Side chain choices in a minibinder for Mycobacterium tuberculosis alkyl hydroperoxide reductase E

The target was alkyl hydroperoxide reductase E from Mycobacterium tuberculosis: MLNVGATAPDFTLRDQNQQLVTLRGYRGAKNVLLVFFPLAFTGICQGELDQLRDHLPEFENDDSAALAISVGPPPTHKIWATQSGFTFPLLSDFWPHGAVSQAYGVFNEQAGIANRGTFVVDRSGIIRFAEMKQPGEVRDQRLWTDALAALTA

The starting design was a minibinder of 81 residues: SGGITNEELDEFVNSPEYEDALAQARADVREYLREEGLADRFTEDEIQVVVNWVVLAVAYGGPEAREYFIRFYVRAVRAMQ

Folding the sequences together gives this model.
């Protein structure tokens, strides 16, 4: 996986509403939390994104944006977001399959899905936090809020 | 360009075509699992997850890739078991 201090690879992906989201678009404006997740409609992914939803102002505000990324196509992400009340972007790494997950070093080649990779990208486009957990492991979101808080000036 | 619009998606998921697609995908996924000797390794909930993804992936990527999507999502669910 990519390490702290690396330049975050740029990307343009569609969210669940078919809107294009480009990482470089946040440069100079917001720090960006990137949450790679294996698959929509699965228990651990559901629980993690429910928690993100329930605490969204800590991650999506004037200083930061939160972007979730998985290989599911936009229609899959739209239905899941509608059923779950997710208003943050669920970006589709569907085609080329897993290309962004591969660029961040979090693509699980055997499974064909992303591992639970988390990055915080600062306003200059530099990775300031990086963590990868296995698909069966739950991430500690207090580490995300701490990483974002460290960048607020 | 590829993919469907949000309006086309809404129309599709509220249509008889969606119900038919779910039924067909369920049959295809069960057949694939049987052929691969995996029928006893998937719960009904896991099968439903695969079915849901296959139907929506086909709507986005086209029907000719259905077998690819079945293989892909079965493999993905297995990796998470």
């Amino acid at each position: 996986m990519l390490n702290v201090g690396a330049t975050a690879p740029d990307f343009t992906l569609r969210d669940q509403n078919q809107q294009l989201v480009t990482l470089r678009g946040y440069r100079g404006a917001k720090n960006v939390l990137l949450v790679f997740f294996p698959l929509a409609f699965t228990g651990i992914c559901q629980g993690e994104l429910d928690q993100l939803r329930d605490h969204l102002p800590e991650f999506e505000n004037d200083d930061s944006a939160a972007l979730a990324i998985s290989v599911g196509p936009p229609p899959t992400h739209k239905i899941w977001a509608t059923q779950s009340g997710f208003t943050f972007p669920l970006l589709s790494d569907f085609w080329p399959h897993g290309a962004v997950s591969q660029a961040y070093g979090v693509f699980n080649e055997q499974a064909g899905i992303a591992n639970r990779g988390t990055f915080v990208v600062d306003r200059s486009g530099i990775i300031r936090f990086a963590e990868m957990k296995q698909p069966g492991e739950v991430r500690d979101q207090r580490l995300w809020t701490d990483a974002l808080a460290a960048l607020t000036a | 360009s590829g993919g469907i619009t949000n309006e086309e998606l809404d129309e599709f998921v509220n249509s008889p075509e969606y119900e038919d697609a779910l039924a067909q995908a369920r049959a295809d996924v069960r057949e694939y699992l049987r052929e691969e000797g995996l029928a006893d390794r998937f719960t009904e909930d896991e099968i439903q997850v695969v079915v849901n993804w296959v139907v929506l992936a086909v709507a986005y990527g086209g029907p000719e890739a259905r077998e690819y999507f079945i293989r892909f999502y079965v493999r993905a669910v297995r990796a998470m078991q």

The site on the target consisted mostly of loops and helices. It included a largely hydrophobic loop from P38 to T42, the prolines P73, P74 and P75, and the helix continuing through T76, K78 and I79. Around these lay Q16 to Q18, F94, H97, a loop from Q110 to I113, and P135.

All structures and binding outcomes here were predicted by computation, and none was measured in an experiment. Each variant was made from, and compared with, the best design so far, called the current lead. At first this was the starting design, which could not be placed on the target with confidence.

Within the binder, F72L increased the predicted affinity for the target. The design now had a well-defined position, with L72, on its fourth helix, resting against target H97 and G112. Leucine may have fitted this spot more easily than a rigid aromatic ring, although there was no reliable starting pose for comparison. This variant became the current lead.

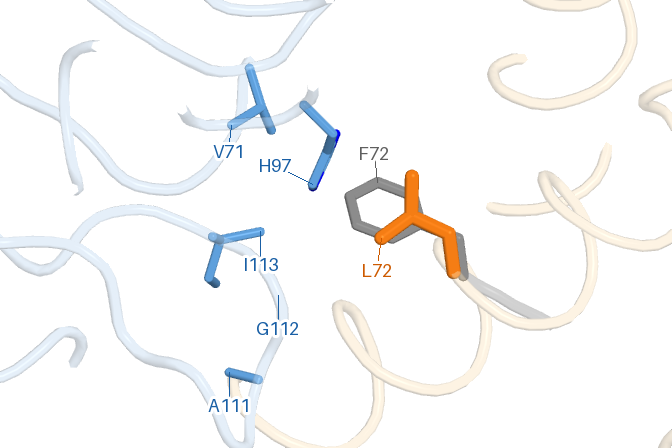
F72L beside target H97, G112 and I113, with the old side chain in gray, the new one in orange and target residues in blue. In every panel, a dashed line is a polar contact in that particular model; only those that persist from model to model count as bonds in the text.

The predicted effect of R75Y+M80W was weaker binding. On the lead's fourth helix, R75 hydrogen bonded to the backbone of target Q110 and touched A111, while binder M80 lay against target P38, T42 and I113. With both replaced by bulky aromatics, the binder's placement became uncertain. Either ring could have been responsible, and neither was kept.

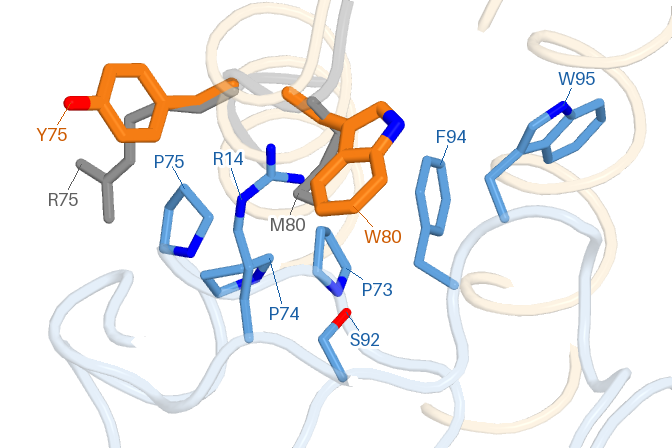
R75Y+M80W, with the old binder laid onto the new pose, and target P73, P74, P75 and F94.

The Y60P variant showed reduced predicted binding. Binder Y60, on the third helix, had covered target P73, P74, P75 and F94, and with proline there was no dependable pose. Aromatic rings pack well against proline rings, so the substitution probably removed a good match, and it may also have distorted the helix.

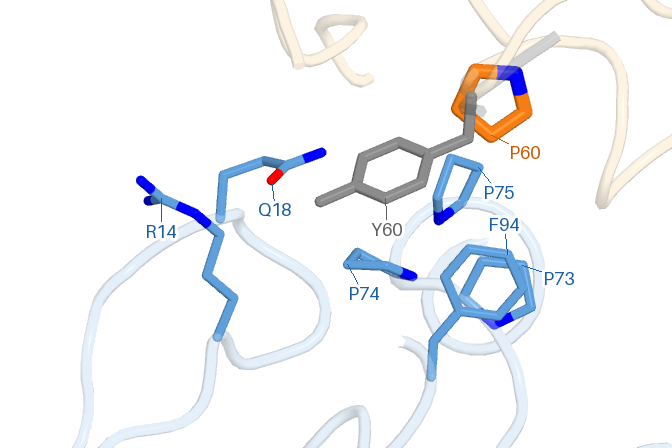
Y60P with target P73, P74, P75 and F94.

In this binder, Y60M+Y73I slightly reduced predicted binding. It removed the Y60 ring from the target's prolines and also replaced binder Y73, a fourth-helix residue that only grazed target P73 and F94. Again the pose was unresolved. Both new side chains were hydrophobic, which suggested that shape mattered too, but their effects could not be separated.

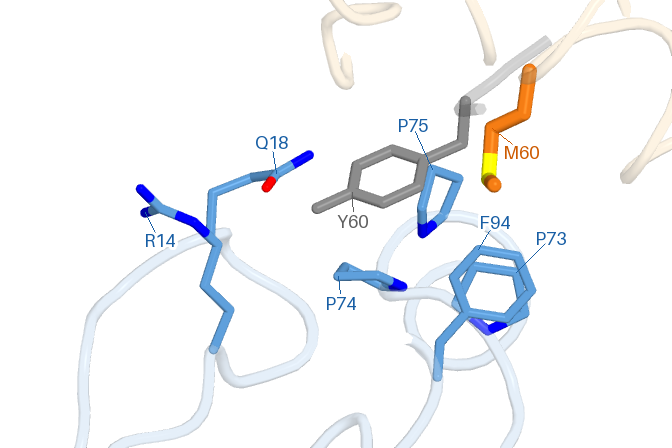
Y60M with target P73, P74, P75 and F94.

W53N left the design a far stronger predicted binder. On the third helix, W53 had pressed against target L39, A40, G72, P73 and T76. The much smaller N53 touched target L39 and F41 and hydrogen bonded to the backbone of A40. Binder N52 and L56 also came to rest on target F41, and binder N6 bonded to the backbone of target Q16, while the fourth helix gave up some packing on target A111 and I113. Plausibly the tryptophan had held the third helix away from the F41 loop, whereas asparagine let it settle and offered the target backbone a polar partner. The current lead now carried F72L+W53N.

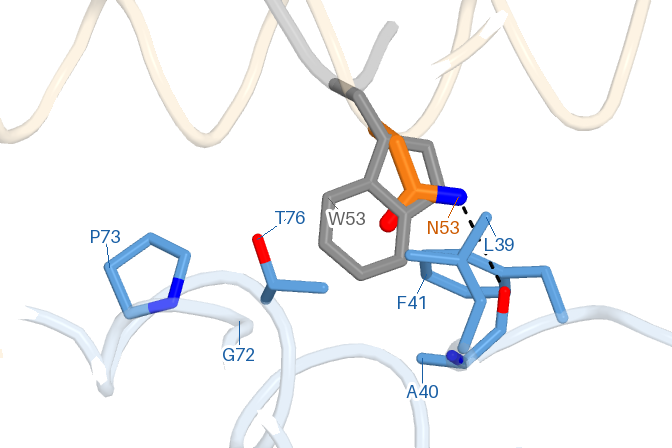
W53N among target L39, A40, F41, P73 and T76.

Compared with the current lead, the binder carrying A76F showed a loss of computed affinity. A76, on the fourth helix, had touched target I113, and phenylalanine additionally reached target L39, H97 and G112. Neighboring binder residues gained contact with target A111. Elsewhere, however, binder I4 left target P75, and binder N6 traded its hydrogen bonds to target Q16 and Q18 for the backbone of N17. The ring may have gained its local contacts by shifting the rest of the binder.

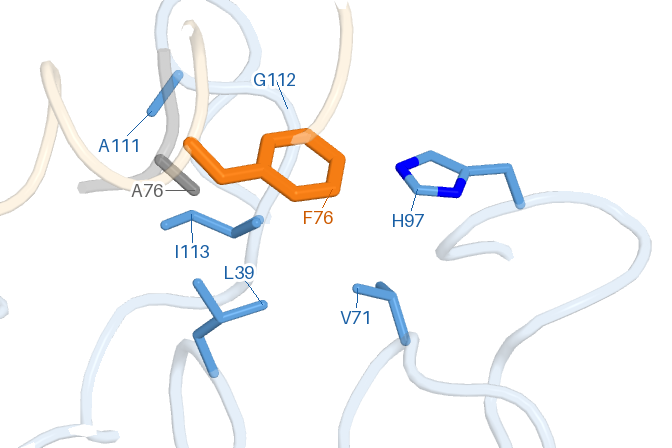
A76F with target L39, H97, G112 and I113.

The Y60L+M80L change decreased the binder's predicted affinity. L60 kept target P73, P75 and F94 but did not reach P74, while L80 kept methionine's partners and added target I113. Binder R75 and A79 gained packing on target A111, but binder I4, N6 and V49 lost their contacts with target P75, Q18 and F41, respectively. The losses apparently outweighed the gains, though this variant alone could not show which substitution cost more.

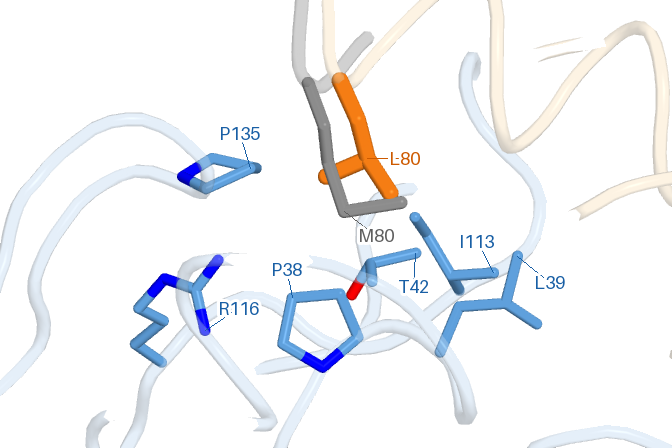
M80L with target P38, L39, T42, I113 and P135.

The expected effect of V49A+R75N was slightly stronger binding. On the third helix, V49 had touched target F41, and the smaller alanine met both F41 and T42. On the fourth, N75 retained arginine's hydrogen bond to the backbone of target Q110 and also bonded to that of A111. In exchange, binder N6 lost its bonds to target Q16 and Q18, and binder N53 slipped off target F41. Shorter side chains may have allowed a closer approach to these loops, but neither could be credited alone. Both were carried into the current lead.

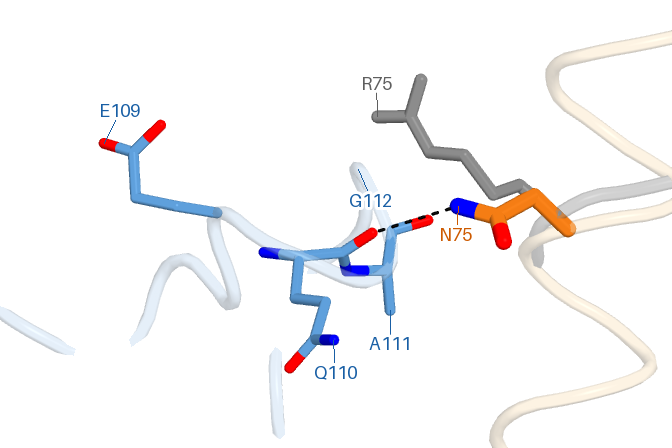
R75N beside target Q110, A111 and G112.

The N52Y variant showed essentially unchanged predicted binding. Both side chains at this third-helix position leaned on target F41, and the only added contact was between binder A57 and target P73. The larger ring found no new partner of its own, and the lead kept asparagine.

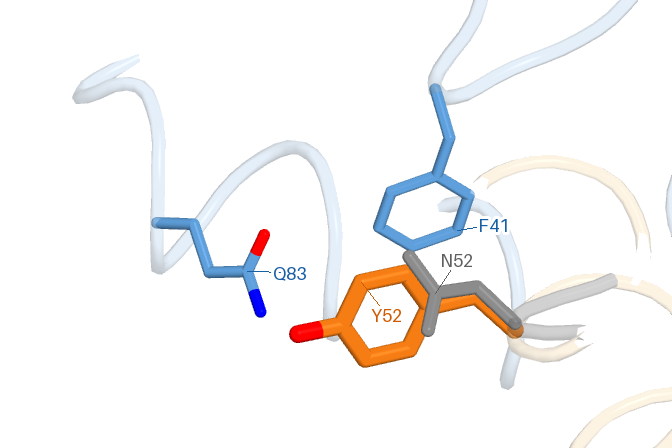
N52Y with target F41 and Q83.

In this binder, N6L did not appreciably alter modelled binding. N6, on the first helix, had hydrogen bonded to the backbone of target N17, whereas leucine lay against target N17 and K78. The new packing may have roughly repaid the lost bond, and the substitution was not adopted.

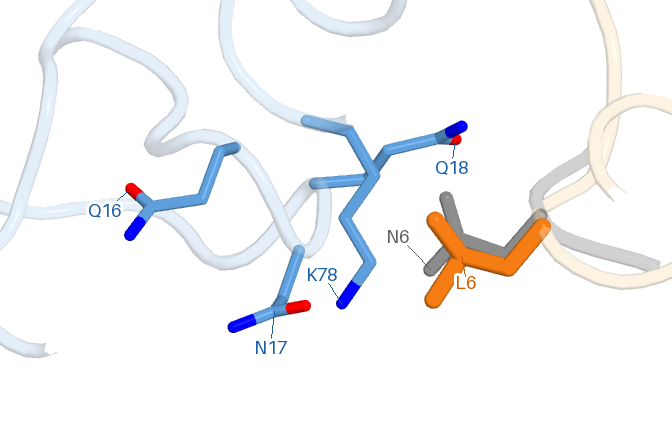
N6L with target Q16, N17, Q18 and K78.

Y68F left the design about as good a predicted binder as before. Y68, on the fourth helix, only brushed target H97, and phenylalanine had no lasting contact with the target. Binder N75 lost its bond to the backbone of target A111 at little apparent cost. The tyrosine hydroxyl seemed dispensable, but the lead stayed as it was.

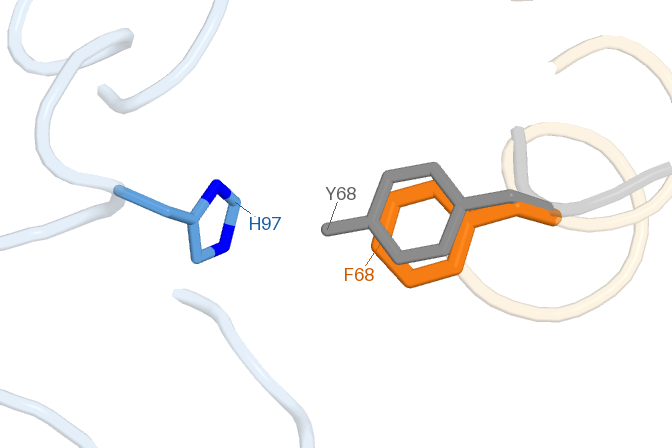
Y68F with target H97.

Compared with the current lead, the binder carrying N6D showed no real change in predicted affinity. Aspartate hydrogen bonded to target Q18 in place of asparagine's bond to the N17 backbone. With an amide, a hydrophobic group and an acid all faring alike, binder position 6 appeared tolerant. N6 remained.

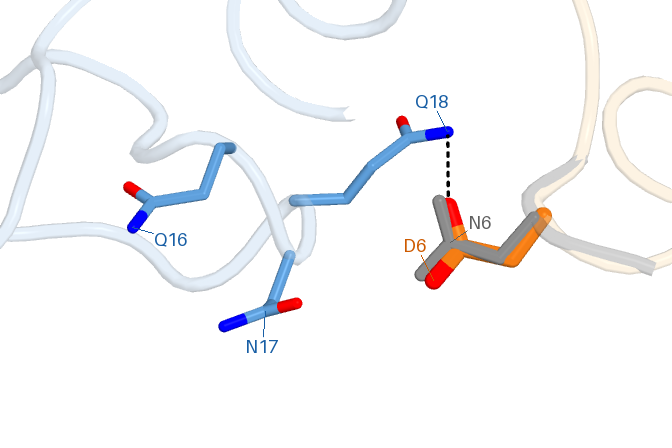
N6D with target Q16, N17 and Q18.

On its own, Y60L slightly decreased the binder's predicted affinity. Leucine again held on to target P73, P75 and F94 and missed P74, this time with no contact changes elsewhere. An aliphatic side chain could apparently do much of the job, while the broader tyrosine ring covered the prolines more fully.

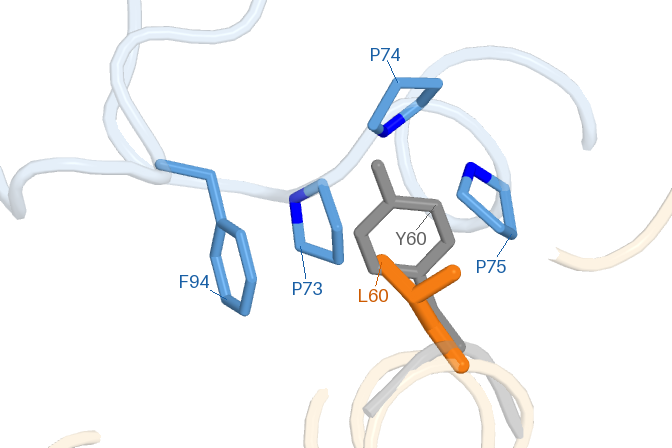
Y60L with target P73, P74, P75 and F94.

The predicted effect of L72E+M80A was weaker binding. Binder L72 had rested on target H97 and G112, but glutamate found no stable partner. Binder M80 had spanned target P38, T42 and P135, but alanine only skimmed P135 and G136. Binder N75 also lost its bond to target A111, and binder A79 came away from target P135. Both substitutions removed hydrophobic packing from the fourth helix, so either or both could explain the decline.

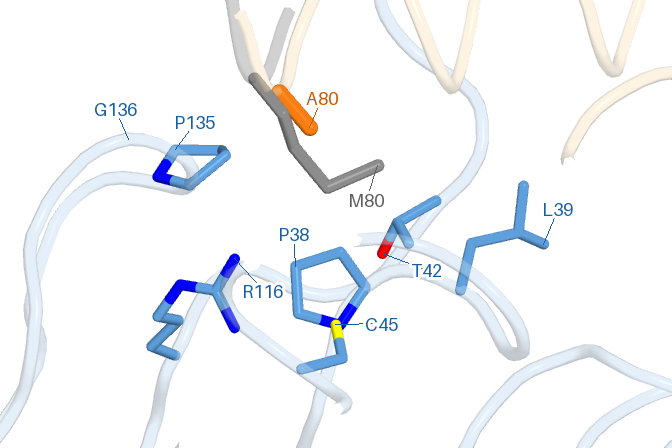
M80A with target P38, T42, P135 and G136.

The N53S+V77M variant showed reduced computed binding. Serine lacked N53's hydrogen bond to the backbone of target A40 and made only glancing contacts nearby. On the fourth helix, M77 sat against target T42, which valine had hardly reached. Binder M80 gained target L39, while binder A49 lost target T42 and binder A79 lost target P135. Serine may have been too short to reach the backbone, although crowding by the new methionine could also have contributed.

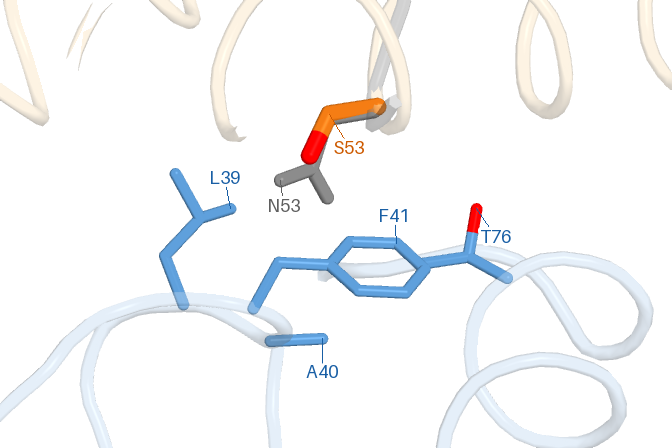
N53S with target L39, A40, F41 and T76.

In this binder, A57N reduced predicted binding. A57, on the third helix, had made faint contact with target P73 and T76. Asparagine packed against target P73 and F94, and binder N6 picked up target K78. However, binder L72 lost target H97, and binder N75 lost its bonds to the backbone of target Q110 and A111. A larger, polar group beside this hydrophobic patch may have nudged the fourth helix out of position.

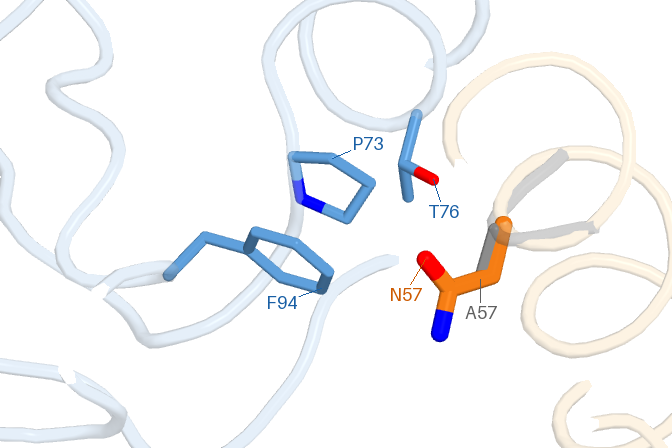
A57N with target P73, T76 and F94.

A49I+Y60P left the design a far weaker predicted binder. I49 kept alanine's contact with target T42 but lost F41, and P60 made no sustained contact where tyrosine had covered the target's prolines and F94. Between them, binder L56 moved off target F41, T76 and I79 and onto P75. New contacts from binder N6 to target N17 and binder Y18 to target I79 did not compensate. Proline was the likelier cause, given its earlier result and its tendency to disrupt helices, but isoleucine was never tried alone.

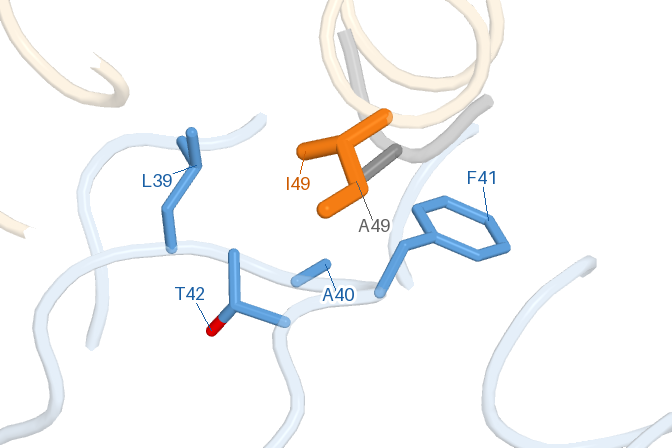
A49I with target L39, A40, F41 and T42.

The best design overall carried V49A+W53N+F72L+R75N. It ranked far above the start and had a confidently predicted interface. Its sequence was: SGGITNEELDEFVNSPEYEDALAQARADVREYLREEGLADRFTEDEIQAVVNNVVLAVAYGGPEAREYFIRLYVNAVRAMQ

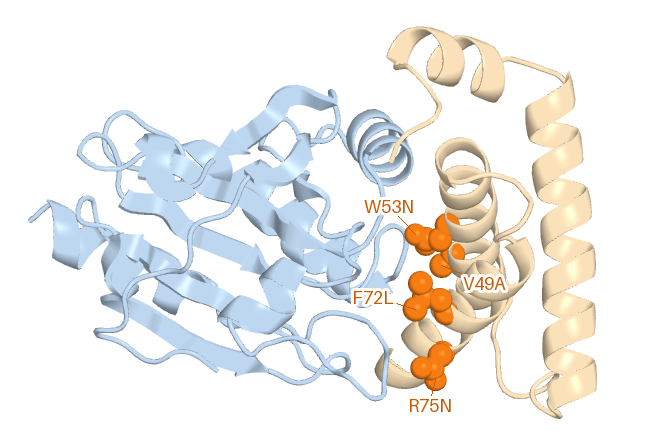
The whole final complex, with the target in pale blue, the binder in pale orange and the side chains that differ from the start as orange spheres.

Against this target, the predictions favored an interface carried by the binder's third and fourth helices, with binder I4, L9 and V13 adding packing around target P75 and I79. On the third helix, the clearest preference was for a compact polar side chain at position 53, where asparagine reached the backbone of target A40. Binder A49, N52 and L56 gathered around target F41, and position 60 did best with a tyrosine spread over the target's prolines and F94. On the fourth helix, the predictions favored leucine at 72 against target H97 and G112. On the less direct evidence of paired substitutions, they also favored methionine at 80 across target P38, T42 and P135, and asparagine at 75 along the backbone of target Q110 and A111.

Binder positions 6, 52 and 68 tolerated the alternatives tried. The predictions argued against proline at 60, tryptophan at 53, stripping the hydrophobic side chains from 72 and 80 together, and enlarging the alanines at 57 and 76, where extra local contact came with losses elsewhere in the interface.